Mutations in a minibinder against a Stage 0 sporulation protein A homolog

The target is a bacterial Stage 0 sporulation protein A homolog.

Target sequence: MKKTILVIDDSPFVVNQIKEITAHTEYEVIGHAKTGEAGIEIFKELHPDIITLDIIMPGIDGMETAKEILNLDADANILMLSSLCDNGTLEEVKSIGLKYLLPKPIEAGLLLATFELLTKR

Starting binder sequence: SKEKEREARELVEDHLLLAKKVLKSFGEEEKADEVTKFMKDNLDDKEAFKKFLEERFPPRLTRALMTIFNQLAGDEDVKEFRDKILQ

All structures here are predicted, and every binding outcome is computed from them rather than measured.

(1) Carrying L18S, the binder is predicted to bind the target more readily than the starting design does. In the binder's first helix, L18 lies against target L110, A113 and L117, whereas the small, polar serine reaches only L117. The surroundings also shift: binder H15 meets target L117, binder K46 hydrogen-bonds to target N87, and binder D14 trades its salt bridge with target K99 for contact with K120. Binder L17 and K21 lose target L117 and A113, respectively. The gain may come from this rearrangement more than from serine itself. L18S is carried forward.

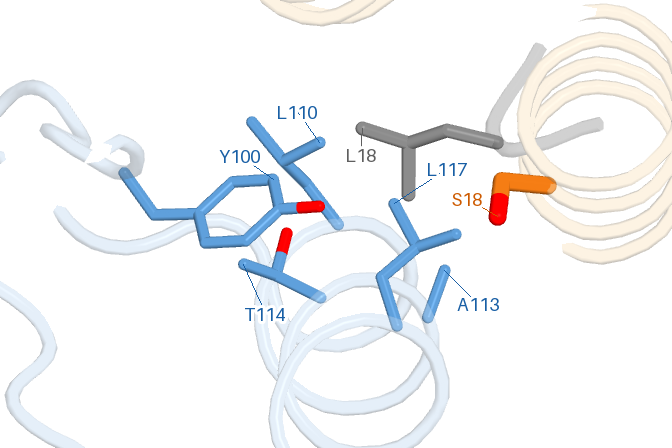
L18S near target L110, A113 and L117, with the old side chain in gray, the new one in orange and target residues in blue. Dashes in these pictures mark polar contacts in a single prediction; the text counts only contacts that most of the models share.

(2) The Q71M variant is predicted to perform on a par with the best design so far. Glutamine and methionine at this position in the binder's fourth helix both rest against target Y100, so replacing the amide with a nonpolar thioether brings no new partner. Q71 stays.

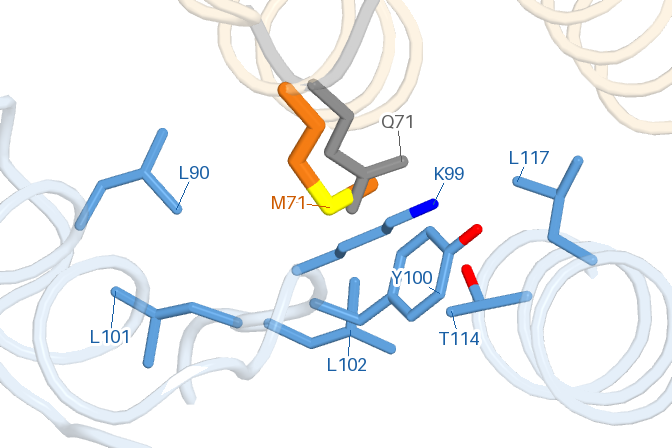
Q71M beside target Y100, L101 and L102.

(3) If A64Q is engineered into the binder, the target is expected to find it a far looser partner. A64, in the fourth helix, sits against target L110, and with glutamine there the complex cannot be modelled reliably. A space suited to a methyl group probably cannot accept a longer, polar side chain. Alanine is retained.

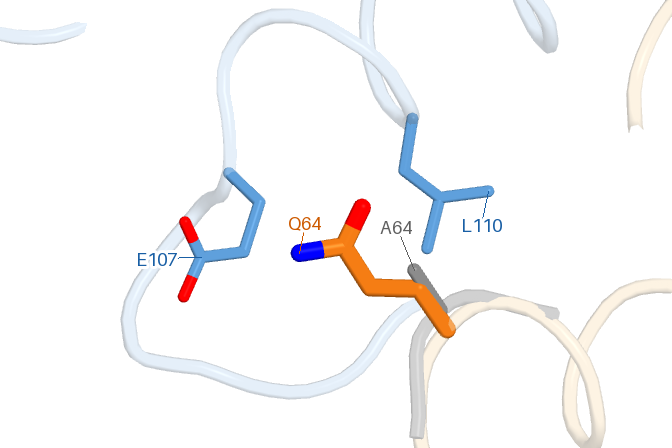
A64Q with target E107 and L110.

(4) Against the best design so far, H15W loses heavily on predicted binding. Binder H15, in the first helix, touches target L117, but the tryptophan variant has no dependable placement on the target. The larger ring may be too bulky here, despite the hydrophobic surface nearby. The mutation is dropped.

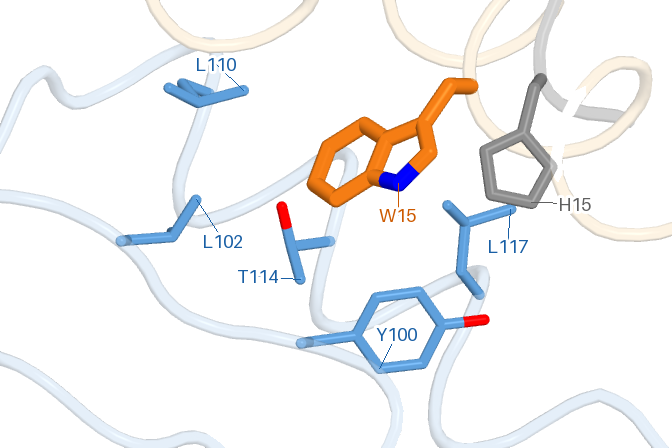
H15W near target Y100, T114 and L117.

(5) With E10W/K21H/D75Y, the binder is predicted to bind far less readily. Beforehand, binder K21 forms a salt bridge with target E116, the binder's loop residue D75 forms another with target K99, and binder E10 has no lasting partner. The variant yields no trustworthy complex. Removing both charge pairs is a plausible cause, although the three mutations cannot be judged separately. None is kept.

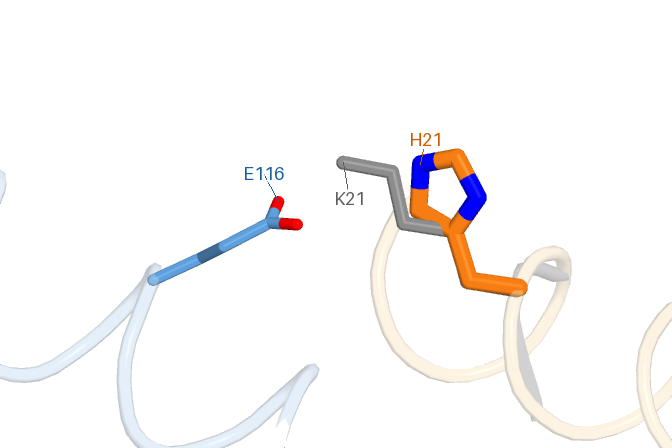
K21H and target E116, with the variant superimposed on the earlier design's pose.

(6) The R60N form is computed to perform worse than the best design so far. From the binder's fourth helix, R60 makes a salt bridge with target E107. Asparagine, shorter and neutral, holds no consistent contact, which suggests that the ion pair contributes to binding. R60 remains.

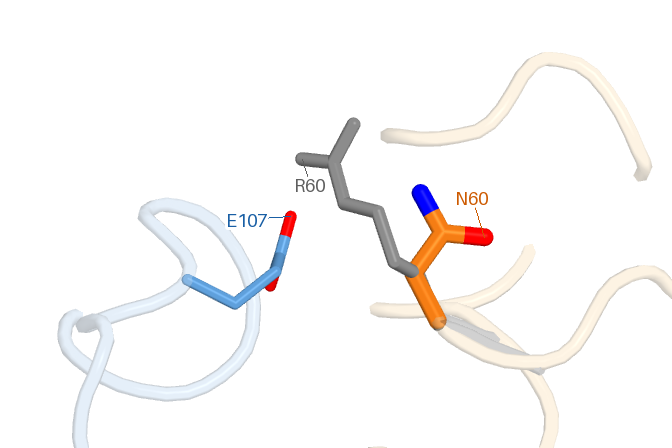
R60N beside target E107.

(7) Introducing V22F/R60Y/N70I is expected to make the binder a much looser partner. Binder V22 lies against target L110, binder R60 pairs with target E107, and binder N70 only grazes target N87, L90 and K94. No reliable binding arrangement emerges after mutation. Crowding by phenylalanine and loss of the arginine's charge could both contribute, but this variant does not distinguish them, and it is set aside.

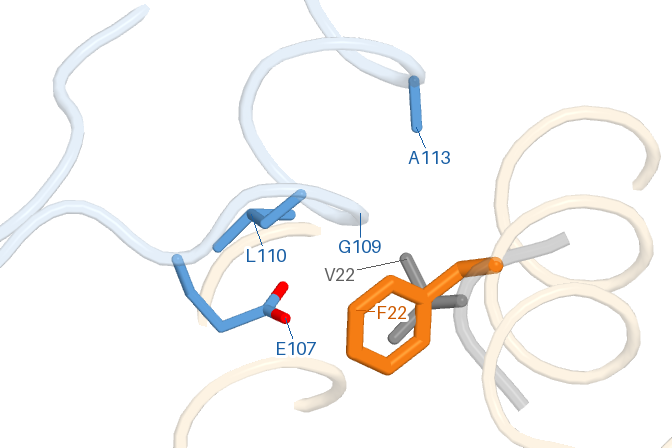
V22F near target E107, G109, L110 and A113.

(8) Against the best design so far, Q71M/G74H/E80K wins on predicted binding. Binder M71 keeps the contact that glutamine makes with target Y100 and adds L102. Binder G74 offers only a backbone hydrogen bond to target K94; histidine preserves it, hydrogen-bonds to target N87, and settles against N87, L90 and E91. Position 80, in the binder's fifth helix, has no stable contact as either glutamate or lysine. Since Q71M alone makes little difference, H74 is a plausible source of the gain, but its effect is not isolated. All three mutations are carried forward.

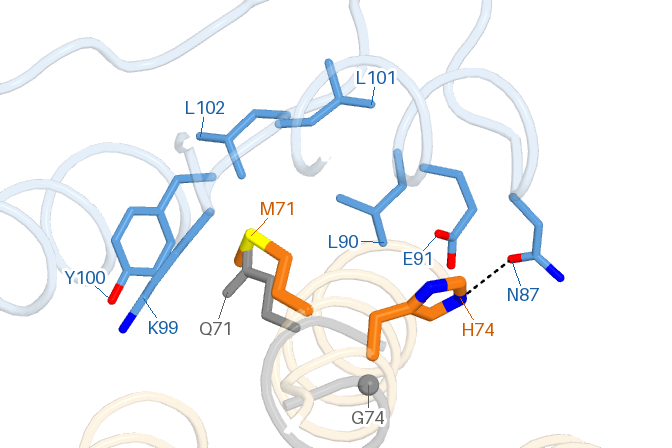
Q71M and G74H with target N87, L90, E91, Y100 and L102.

(9) Bearing R60Y, the binder is predicted to engage the target far less readily. Tyrosine cannot reproduce the salt bridge from binder R60 to target E107, and the variant finds no convincing docked position. This mutation, also present in variant 7, is thus sufficient for a large loss in the current design, perhaps because it adds a bulky ring while removing the charge. It is not adopted.

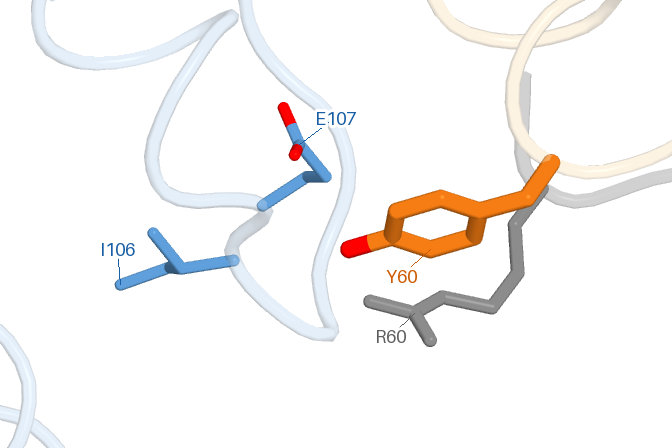
R60Y beside target I106 and E107.

(10) The T67Y/M71W/D75Y form performs far worse in the predictions than the best design so far. Binder T67 contacts target L102, P103 and L110, and binder M71 contacts target Y100 and L102, while binder D75 has no persistent partner in this design. With three aromatic replacements, the binding geometry becomes uncertain. The rings at 67 and 71 may overfill the space along the target's strand, though no single mutation can be blamed. All are discarded.

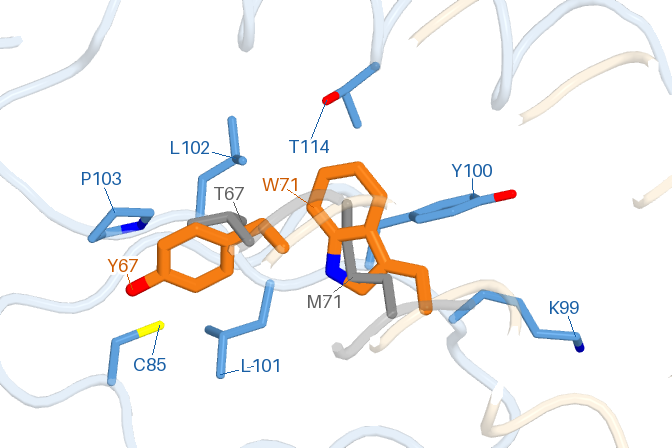
T67Y and M71W near target Y100, L101, L102 and P103.

(11) If R60K is built into the binder, the target is expected to find it a looser partner. Lysine keeps the positive charge, yet it does not maintain arginine's salt bridge with target E107 or any other steady contact. Together with the asparagine and tyrosine results, this suggests that the position needs the reach and forked hydrogen-bonding group of arginine as well as its charge. R60 is kept.

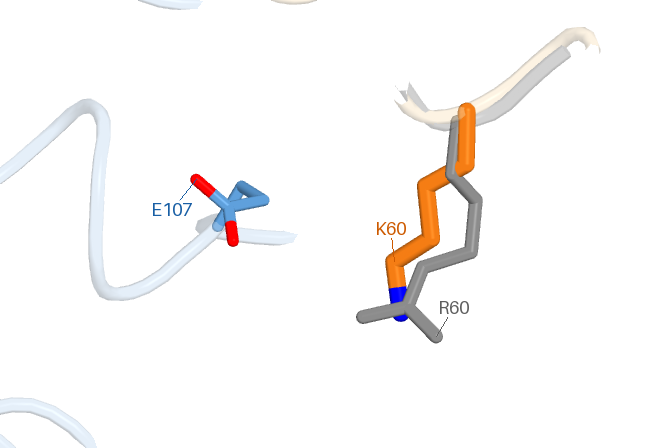
R60K with target E107.

(12) Compared with the best design so far, D14E loses on computed binding. In the first helix, binder D14 both touches target K120 and forms a salt bridge with it. Glutamate keeps the contact but loses the bridge, possibly because its extra methylene group displaces the carboxylate. Aspartate stays.

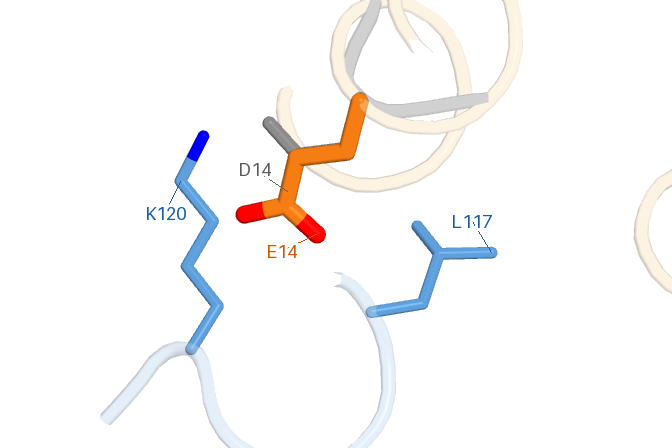
D14E near target L117 and K120.

(13) With S18L, which restores the starting residue, the binder is predicted to bind more readily. Serine reaches only target L117, whereas leucine spans L110, A113, T114 and L117. Binder L17 and K21 regain target L117 and A113, respectively, and binder M71 adds target L101. In exchange, binder D14, H15 and R63 no longer rest against target K120, L117 and P103, respectively. Leucine suits this largely nonpolar face of a target helix, but serine is favored in variant 1, so the preference appears to depend on the mutations acquired in variant 8. S18L is carried forward.

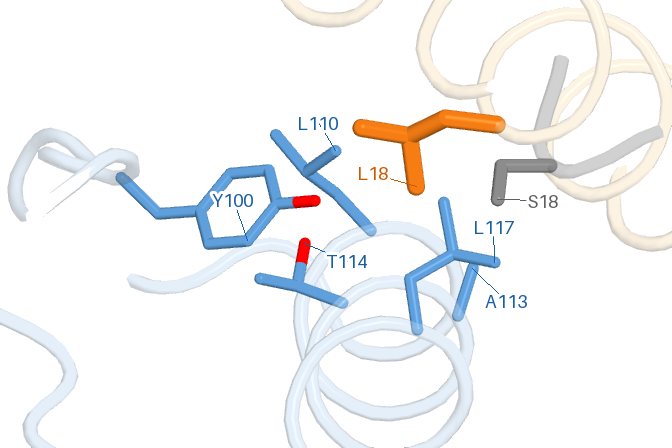
S18L among target L110, A113, T114 and L117.

(14) The S25A variant is modelled as performing worse than the best design so far. Either residue at this first-helix position merely brushes target G109. Elsewhere, binder L18 gains target Y100 and binder K21 loses target A113. These small shifts do not clearly explain the decline. S25 is retained.

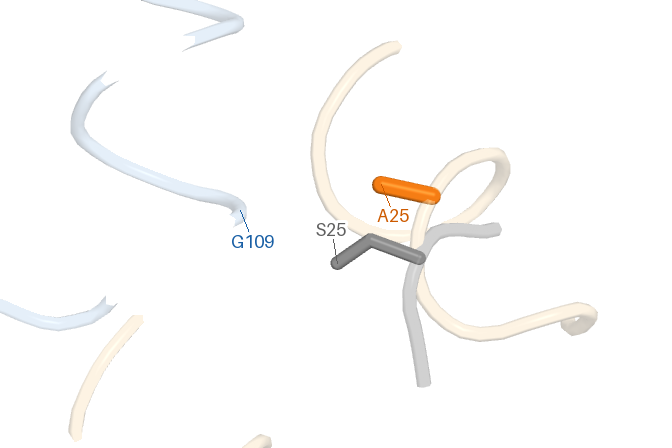
S25A beside target G109.

(15) Engineering in E47K is expected to leave the binder an essentially unchanged partner. Neither glutamate nor lysine at this position in its third helix makes sustained contact with the target, which probably explains why the charge reversal is tolerated. The mutation is not taken up.

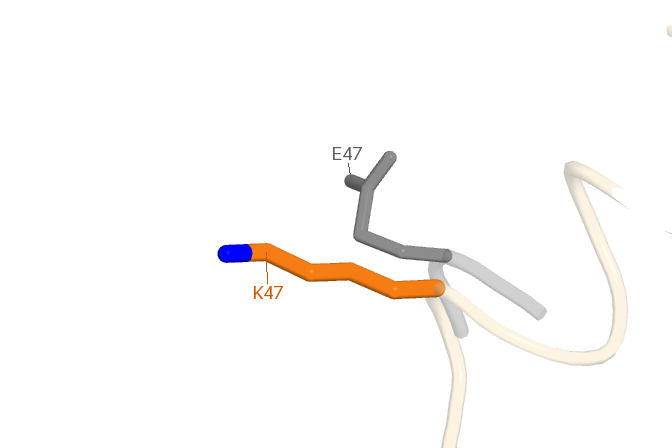
E47K, with no target residue near enough to be drawn.

(16) Against the best design so far, L17W/F26K/H74S loses by a wide margin on predicted binding. Binder W17 extends leucine's contact with target L117 to A113 and E116, and binder K26 forms a salt bridge with target E107, where phenylalanine simply lies against it. However, binder S74 gives up histidine's hydrogen bond and contact with target N87, only skimming L90 and K94. Binder L18 and K21 also stop packing against target L110 and E116, respectively, and binder R60 loses its bridge to target E107, perhaps through competition from K26. The new contacts apparently fail to offset these losses, though each mutation's share is unknown. The variant is rejected.

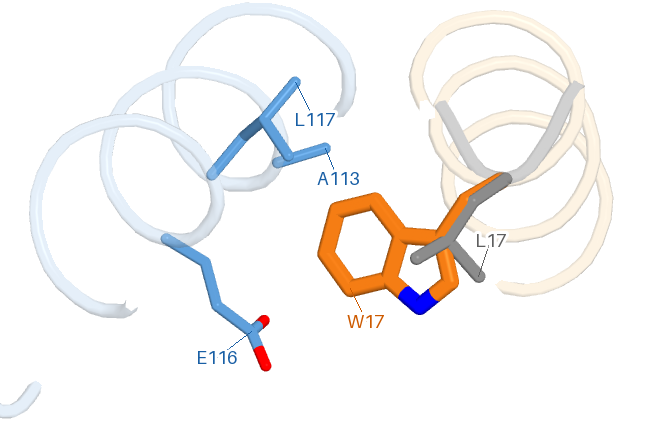
L17W near target A113, E116 and L117.

The best design overall is variant 13, which is predicted to bind far better than the starting design. Because position 18 returns to leucine, it differs from the start only by Q71M/G74H/E80K.

Final binder sequence: SKEKEREARELVEDHLLLAKKVLKSFGEEEKADEVTKFMKDNLDDKEAFKKFLEERFPPRLTRALMTIFNMLAHDEDVKKFRDKILQ

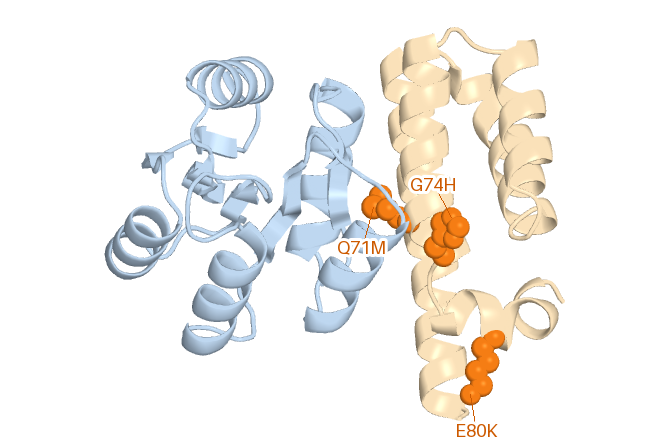
The final complex, with the target in pale blue, the binder in pale orange and the side chains changed by Q71M/G74H/E80K as orange spheres.

For this target, the predictions favor a largely hydrophobic interface built from the binder's first and fourth helices. Binder L17, L18, V22, T67 and I68 together cover target P103 and the helical face formed by L110, A113, T114 and L117, with leucine preferred to serine at 18 once Q71M/G74H/E80K is present. The flexible, nonpolar binder M71 lies along target L90 and the strand from Y100 to L102, while binder H74 supplies a ring that hydrogen-bonds to target N87. Their benefit is seen only as a set with binder K80.

Around this core, the predictions favor specific polar side chains: arginine at binder position 60 for target E107, aspartate over glutamate at 14, and serine over alanine at 25. Binder K21 and D75 provide complementary charges for target E116 and K94, although neither is tested alone. The models argue against replacing binder R60, even with lysine, and against glutamine at 64 or tryptophan at 15. Aromatic residues at binder positions 22, 67 and 71 also warrant caution, though that evidence comes only from combined mutations.